# Fitting a nanobody to an AFP-like domain

The target is an AFP-like domain-containing protein from Bacteroidales, possibly a single domain of it: MVFHAVTMYPVPNDLVNLRVLTTLKNELGTLVGYSSHDKGVVIPAAAVALGACVIEKHFTIDRTMIGPDHIASVEPRGMELTKRYSSVVWQSLGSAERELNENEKAARIKYGVSVTSKRNIPAGKIIEEDDIMVKCPGGGISPVKYWDLFGKKATKDIAVDKTIYDGDIA

The starting binder is a 117-residue nanobody: QLQLVESGGGLVQAGGSMRLSCAASGFIENMLLGWHRQAPGKQRELVAKILEEDTTYDDSVKGRFTISRDNTKNTVYLQMNSLKVEDTAVYYCAALELEGNELFHYWGQGTQVTVSS

Computed backbone of the complex, before any changes:
């Protein structure tokens, strides 16, 4: 196992160079770790996303104690957050192959897209299938209501390629 | 292209019950599925829809009709109880599939339901 570390305490964010983790992993073909001398809990979690399987971090009870190791160390709360966030990131990595799970497919219908105008829709026009499509993002009328819209009227002029909201149709 | 084929329609007396089935040629899991109907001289109207476990019904059929599905058989059902003459229509099975950012619509050819007094 090989570690990426910067021998500064604390290391400035712009000198951390997390991309070195990717280089070490690709060139050496071994497990890589990150030895964290940065402040806080964000950069160790990002190191996991770049392929670090071990996070090394100094621990202290009180950050006000004198010495460079104490300044760069985390208190017990900081260590717990580092562990928790690194674990969440690790669980979220999944596969490089995109596969939609059953919950993701249904959730995209419910929340991920909105009914969107396909063309100009004059005020008072009865909505037809050719008037509407769906697009990201969510927040407008969900496709769950797609069939409910036919036979209803636009309450105002709707320009092409606009998210449609509940008040736009009556 | 997903194909939908309805069955189970026919003649029934008012107050009776009937179950419609819609056989799909492919997987229907995670699609928005629905039943629509069109009475003579009227526009087609949504009767019931289902996405996962969430069901929605037109007010005119609430408490009388139940939409359900069997994902292992790729089949959608409409159980119709306490039928009224006003329920007479051609009933269509429909599905909406979101693939990427494109919405695909699928319709069956319809099955006649006739409720006699």
């Amino acid at each position: 196992m090989v570690f990426h570390a910067v021998t500064m305490y604390p290391v400035p964010n712009d000198l951390v160079n997390l991309r070195v983790l990717t280089t070490l992993k690709n060139e050496l073909g071994t497990l890589v770790g990150y030895s964290s001398h940065d402040k806080g809990v964000v950069i160790p979690a990002a190191a996991v996303a770049l392929g670090a399987c071990v996070i090394e971090k100094h621990f202290t009870i009180d950050r006000t104690m004198i010495g460079p190791d104490h300044i760069a160390s985390v208190e017990p709360r900081g260590m717990e957050l580092t562990k928790r966030y690194s674990s969440v990131v690790w669980q979220s990595l999944g596969s490089a192959e995109r596969e939609l799970n059953e919950n993701e497919k249904a959730a995209r219908i419910k929340y991920g897209v909105s009914v969107t105008s396909k063309r100009n829709i004059p005020a008072g026009k009865i909505i037809e299938e050719d008037d509407i499509m769906v697009k990201c993002p969510g927040g407008g009328i969900s496709p769950v209501k797609y069939w409910d819209l036919f036979g209803k009227k636009a309450t105002k002029d709707i320009a092409v390629d606009k998210t449609i909201y509940d008040g736009d149709i009556a | 292209q997903l194909q939908l084929v309805e069955s189970g329609g026919g003649l029934v007396q008012a107050g009776g019950s009937m179950r419609l089935s819609c056989a799909a040629s492919g997987f229907i899991e995670n699609m928005l599925l629905g039943w629509h109907r069109q009475a003579p001289g009227k526009q087609r109207e949504l009767v019931a829809k289902i996405l996962e476990e969430d069901t929605t019904y037109d007010d005119s059929v609430k408490g009388r009709f139940t939409i359900s599905r069997d994902n292992t058989k790729n089949t959608v059902y409409l159980q119709m109880n306490s039928l009224k003459v006003e329920d007479t229509a051609v009933y269509y099975c429909a599905a909406l599939e979101l693939e990427g950012n494109e919405l695909f619509h699928y319709w069956g050819q319809g099955t006649q339901v006739t409720v006699s007094s």

Each chain is numbered sequentially, with no antibody scheme. However plausible they look, the structures and binding effects here are all computed, and none has been measured.

The target site has two neighbouring aromatics, Tyr146 and Trp147, flanked by Val144, Asp148 and Glu129. Beside them, a helix from Glu102 to Lys110 mixes charged side chains with Ala106 and Ile109. The nanobody meets this surface with its three CDR loops and part of its framework. Each mutant is built on the best design so far, the template, and compared with it.

## Across the helix and the aromatic pair

Would Asn30Gly + Glu53Thr + Leu96Gly + His105Gln help or hurt the interaction? Binder Asn30 rests on target Glu102 and Lys105, Leu96 on Tyr146 and Trp147, and His105 on Tyr146 while hydrogen-bonding to Glu129. Glu53 has no lasting partner.

It is predicted to hurt badly, and the mutant cannot be placed reliably on the target. Stripping leucine away from the aromatic rings is a plausible cause, though this mutant cannot separate the replacements.

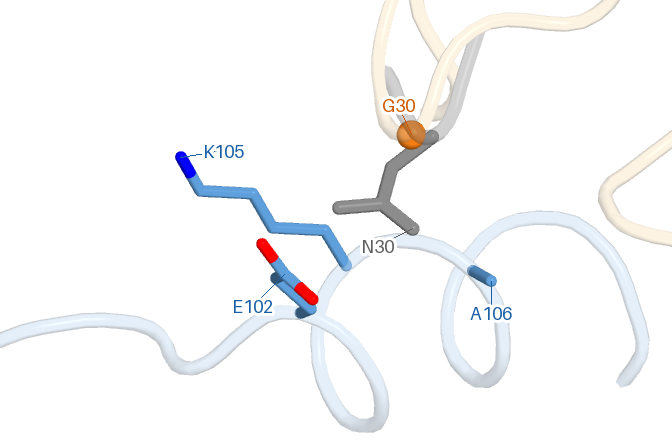
Asn30Gly, laid onto the template's pose near target Glu102, Lys105 and Ala106, with the old residue gray, the new one orange and the target blue. Throughout, dashed lines are the polar contacts of just the one model drawn; a bond that most other predictions lack is treated as absent in the text.

Is Leu51Ile + Asp54Glu + Leu98Val + His105Asn likely to strengthen binding? In CDR2, Leu51 touches target Ile109 and Lys110, and Asp54 pairs with that lysine. In CDR3, Leu98 lies against target Arg108, Ile109 and Val113, and His105 against Glu129 and Tyr146.

Yes, predicted binding improves, and this becomes the template. Glu54 keeps the salt bridge, while Ile51 adds target Val144 and Val98 adds Val134 and Pro143. Asn105 hydrogen-bonds to target Glu129 and Trp147, and binder Asn101 moves its hydrogen bond from Arg108 to the Cys136 backbone. The beta-branched side chains may fit more snugly, but the credit belongs to the whole set.

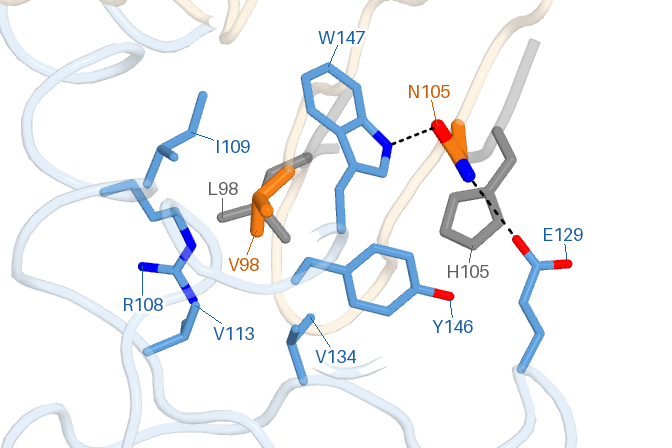
Leu98Val and His105Asn with target Arg108, Ile109, Val113, Glu129, Val134, Tyr146 and Trp147.

Is Lys49Val + Glu52Phe + Glu97Ser + Asn105Lys a poorer binder than the template? In CDR2, Lys49 pairs with target Asp148, lies on Trp147 and hydrogen-bonds to the Val144 backbone, while Glu52 pairs with Lys110 and touches Ala106. In CDR3, Glu97 grazes target Ile109, and Asn105 bridges Glu129 and Trp147.

Yes, a much poorer one by prediction. Binder Lys105 gains a salt bridge to target Glu129, but Val49 retains only Trp147 and Phe52 merely leans on target Asn103. Losing those CDR2 charge pairs probably outweighs the gain.

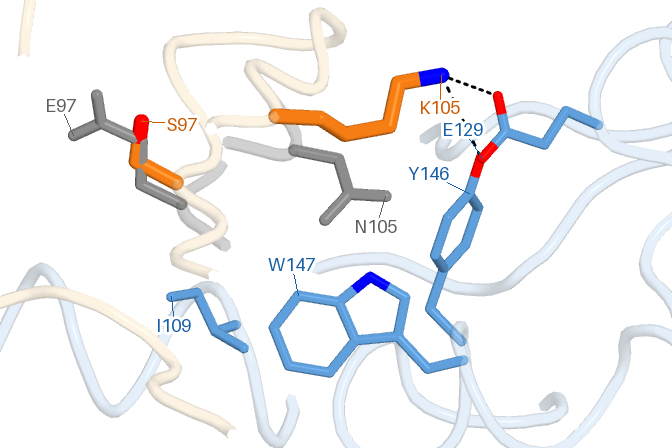
Asn105Lys and Glu97Ser with target Ile109, Glu129, Tyr146 and Trp147.

Is the effect of Gly34Ile + Asn105Leu on affinity positive, negative or null? Gly34 of CDR1 only brushes target Trp147, which shares hydrogen bonding to binder Asn105 with Glu129.

The computed effect is strongly negative. Both new side chains reach Trp147, and Leu105 meets Tyr146 too, but the hydrogen bonds vanish and binder Leu46 and Lys49 come off the tryptophan. Extra hydrophobic bulk seems to displace useful contacts.

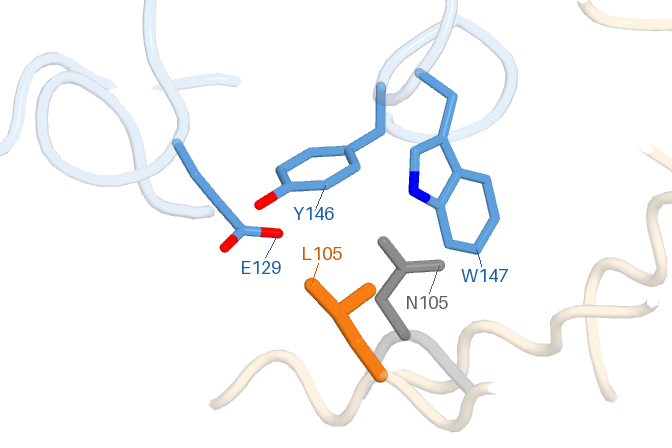
Asn105Leu with target Glu129, Tyr146 and Trp147.

## Around target Trp147

Would Leu32Phe + Ala95Phe help or hurt? Leu32 of CDR1 sits against target Val144 and Trp147, while Ala95 of CDR3 scarcely reaches the tryptophan.

It hurts in the model, and the nanobody shifts. Phe32 adds target Tyr111 and Pro143, while Phe95 stays marginal. Binder Asn30 and Ile51 give up contacts with the target helix, suggesting that making room for the rings disturbs the fit there.

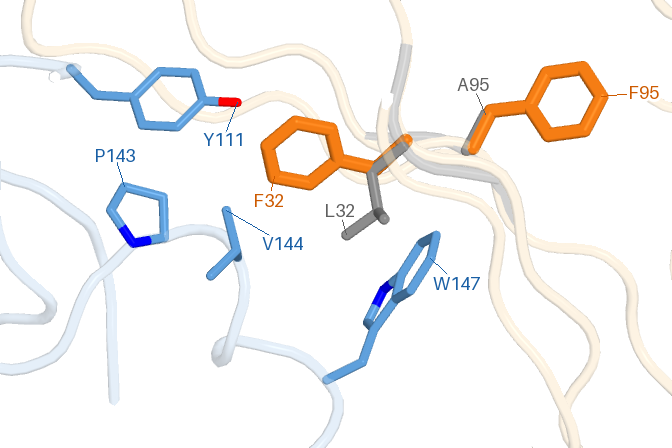
Leu32Phe and Ala95Phe, with the template laid onto the new pose, near target Tyr111, Pro143, Val144 and Trp147.

Is Leu33Met + Leu96Trp likely to strengthen binding? Leu33 of CDR1 hardly meets target Trp147, whereas Leu96 presses against both it and Tyr146.

No, it is expected to weaken binding greatly, and no dependable complex emerges. A tryptophan may simply be too large for the space that Leu96 fills.

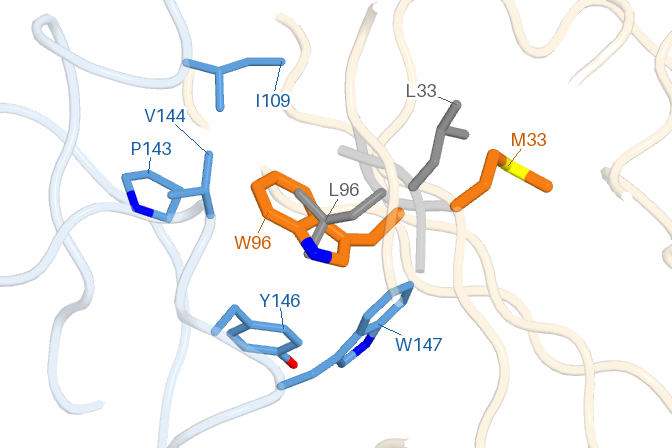
Leu96Trp and Leu33Met with target Ile109, Pro143, Val144, Tyr146 and Trp147.

Does Leu32Val + Ala94Gly + Leu96Val + Gly100Tyr bind more poorly than the template? Binder Leu32, Ala94 and Leu96 all surround target Trp147, and the Gly100 backbone hydrogen-bonds to target Arg108.

Yes, predicted binding is far poorer. Val32 picks up target Ile109, but Gly94 nearly loses Trp147, Val96 loses Tyr146, and Tyr100 finds no stable partner. Binder Asn101 also lets go of Lys135 and Cys136. A looser fit around the aromatics and a disturbed CDR3 turn could both contribute.

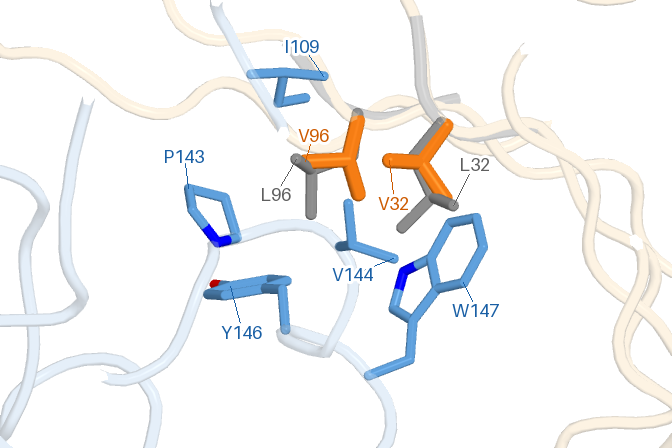
Leu32Val and Leu96Val, with the template laid onto the new pose, near target Ile109, Val144, Tyr146 and Trp147.

## The tip of CDR3

Is the effect of Val98Leu + Asn101Gln positive, negative or null? Binder Val98 nestles among target Arg108, Ile109, Val113, Val134 and Pro143. Binder Asn101 touches Lys135 and hydrogen-bonds to the Cys136 backbone.

Negative, according to the prediction. Leu98 gives up Val134 and Pro143, and Gln101 only skims the target, without the hydrogen bond. Each side chain grows by just one carbon, so this tip appears to favor compact residues.

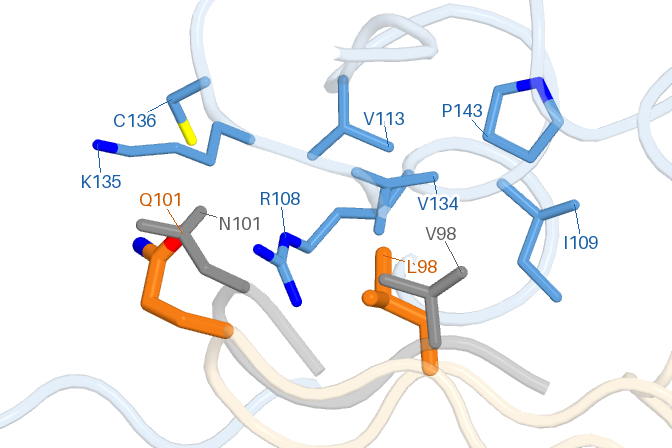
Val98Leu and Asn101Gln with target Arg108, Ile109, Val113, Val134, Lys135, Cys136 and Pro143.

## The bases of the loops

Would Leu33Trp + Gly34Arg help or hurt? Both original CDR1 residues make only glancing contact with target Trp147.

It is predicted to hurt severely, leaving no trustworthy binding geometry. The old contacts do not explain this. These positions lie where CDR1 joins the nanobody's body, so large side chains might disrupt its own packing or block the tryptophan's approach.

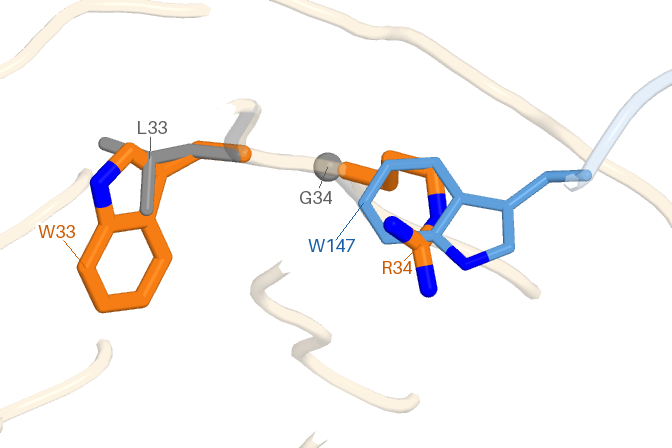
Gly34Arg and Leu33Trp, laid onto the template's pose beside target Trp147.

Is Met31Tyr + Leu32Phe + Gly34Ser + Ile51Tyr likely to tighten binding? Binder Met31 grazes target Ile109 and Gly34 grazes Trp147. Leu32 rests on target Val144 and Trp147, and Ile51 on Ile109, Lys110 and Val144.

No, modelled binding is much weaker, and the mutant's position is uncertain. Three new rings may overcrowd a surface that aliphatic side chains already fit.

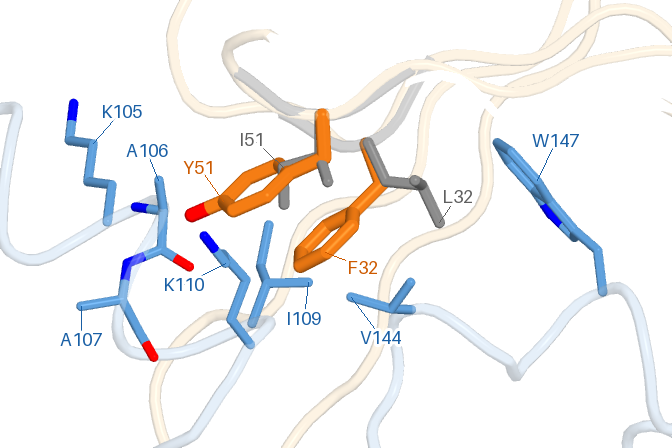
Leu32Phe and Ile51Tyr, laid onto the template's pose near target Ala106, Ile109, Lys110, Val144 and Trp147.

Is Ala94Met + Ala95Trp a poorer binder than the template? At the start of CDR3, Ala94 sits against target Trp147, and Ala95 only just reaches it.

Yes, it is predicted to be far poorer, with no reliable placement. The alanines' small size may be what leaves room for the target's tryptophan and the neighbouring binder side chains.

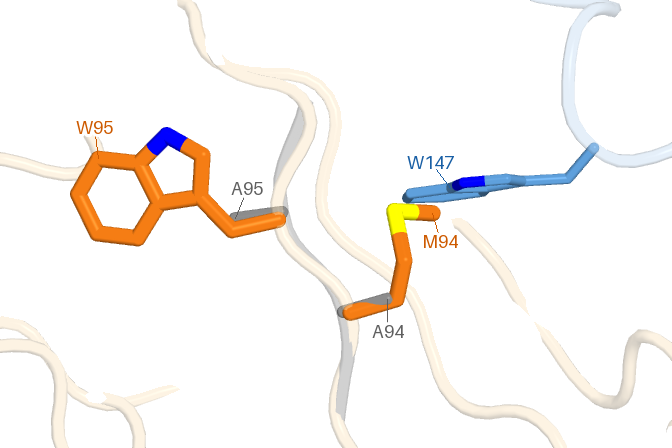
Ala94Met and Ala95Trp, laid onto the template's pose beside target Trp147.

## The CDR1 edge and the Tyr146 patch

Does Asn30Arg + Leu32Pro + Ala95Ile + Leu103Phe raise affinity, lower it or leave it alone? Binder Asn30 hydrogen-bonds to target Glu102 and touches Ala106. Leu32 contacts target Val144 and Trp147, Ala95 brushes Trp147, and Leu103 of CDR3 lies on Val134 and Tyr146.

Predicted affinity falls sharply, and no convincing complex forms. Proline could distort CDR1, and arginine brings positive charge near target Lys105, but no single cause can be picked out.

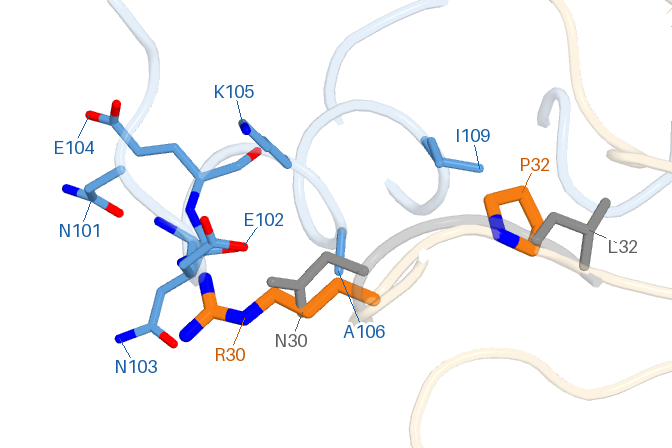
Asn30Arg and Leu32Pro, laid onto the template's pose near target Glu102, Lys105, Ala106 and Ile109.

Would Asn30Ser + Leu96Phe help or hurt? Binder Asn30 hydrogen-bonds to both the side chain and backbone of target Glu102, while Leu96 meets Tyr146 and Trp147.

It is expected to hurt. Ser30 keeps the side-chain bond but loses the backbone one. Phe96 adds target Pro143, yet binder Val98 loses that same proline, along with Arg108 and Val113. The ring seems to win contact at its neighbour's expense.

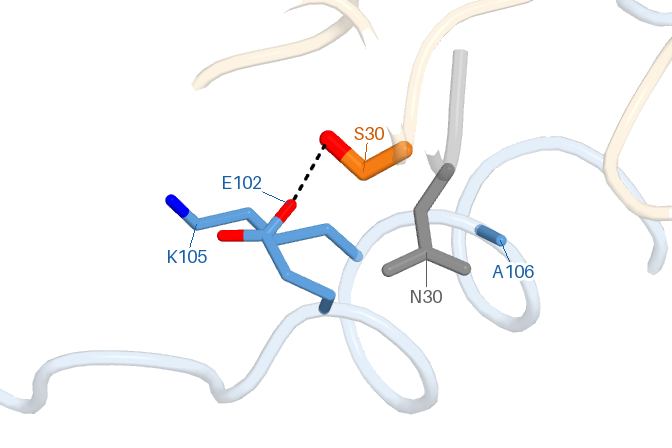
Asn30Ser with target Glu102, Lys105 and Ala106.

Is Asn30Lys + Leu33Met + Gly34Leu + Leu103Phe likely to strengthen binding? Binder Asn30 holds target Glu102 and Ala106, Leu33 and Gly34 skim Trp147, and Leu103 covers Val134 and Tyr146.

No, the prediction is a large loss, with no well-defined arrangement on the target. Crowding at binder position 34 is one candidate, since every mutant that replaces this glycine fares badly, although always alongside other changes.

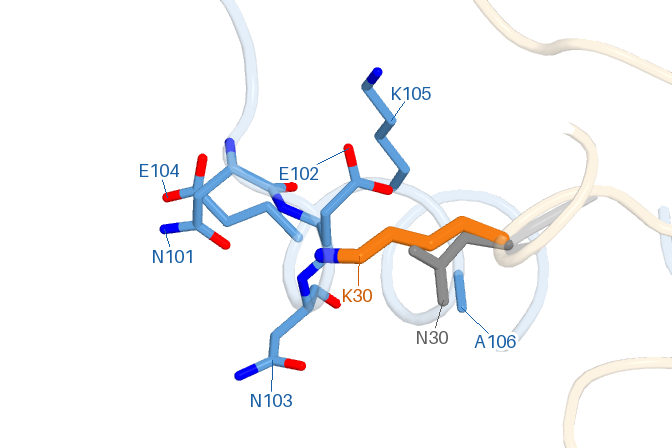
Asn30Lys, laid onto the template's pose near target Glu102, Lys105 and Ala106.

Is Leu33Phe + Leu96Met a poorer binder than the template? Binder Leu33 is at the fringe of target Trp147, and Leu96 spans Tyr146 and Trp147.

Yes, it is modelled as poorer. Phe33 stays peripheral, and Met96 trades Tyr146 for Pro143. Binder Val98 loses that proline and Lys49 slips off Trp147, suggesting that leucine's shape matters at position 96 as well as its hydrophobicity.

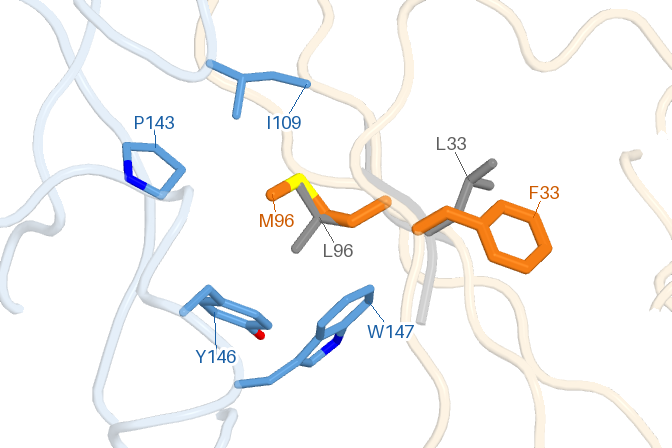
Leu96Met and Leu33Phe with target Ile109, Pro143, Tyr146 and Trp147.

Is the effect of Asn30Gly + Asn105Gln positive, negative or null? Both binder asparagines form hydrogen bonds, Asn30 with target Glu102 and Asn105 with Glu129 and Trp147.

The predicted effect is positive, and both replacements join the template. Gly30 gives up Glu102 for a backbone-to-backbone hydrogen bond with target Ala106, perhaps because glycine lets the loop approach the helix. Gln105 keeps the asparagine's partners and also rests on Tyr146. Both residues appeared in the first mutant, which points to Leu96Gly or Glu53Thr as the trouble there, although the background differs.

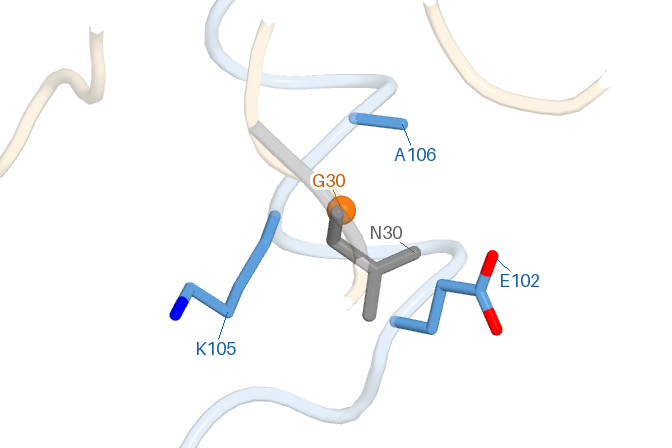
Asn30Gly with target Glu102, Lys105 and Ala106.

## The whole interface

The best design carries Asn30Gly + Leu51Ile + Asp54Glu + Leu98Val + His105Gln and is predicted to bind far better than the start: QLQLVESGGGLVQAGGSMRLSCAASGFIEGMLLGWHRQAPGKQRELVAKIIEEETTYDDSVKGRFTISRDNTKNTVYLQMNSLKVEDTAVYYCAALEVEGNELFQYWGQGTQVTVSS

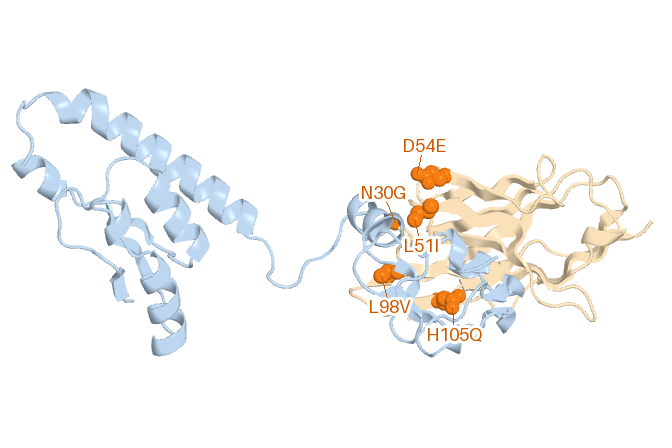
The final complex, with the target pale blue, the binder pale orange and the side chains that differ from the start as orange spheres.

Because replacements always come in groups, preferences at single positions are inferences. The predictions favor a close, uncrowded cradle for target Trp147, made of binder Leu32, His36, Leu46, Lys49, Ala94 and Leu96, with Gly34 and Ala95 kept small. Beside it, they favor beta-branched Ile51 and Val98 against target Ile109, and binder Leu103 against Val134 and Tyr146.

Around that core, they favor matched polar groups: binder Lys49 for target Asp148, acids at 52 and 54 for Lys110, and an amide at 105 for Glu129 and Trp147. Binder Glu97 also pairs with target Lys105 in the final model. Binder Gly30, Gly100 and Asn101 suit the places where hydrogen bonds involve a backbone.

The predictions argue against adding aromatics or other bulk around the tryptophan, resizing the leucines at 32 and 96, putting positive charge at binder position 30, and trading salt bridges or hydrogen bonds for hydrophobic contact.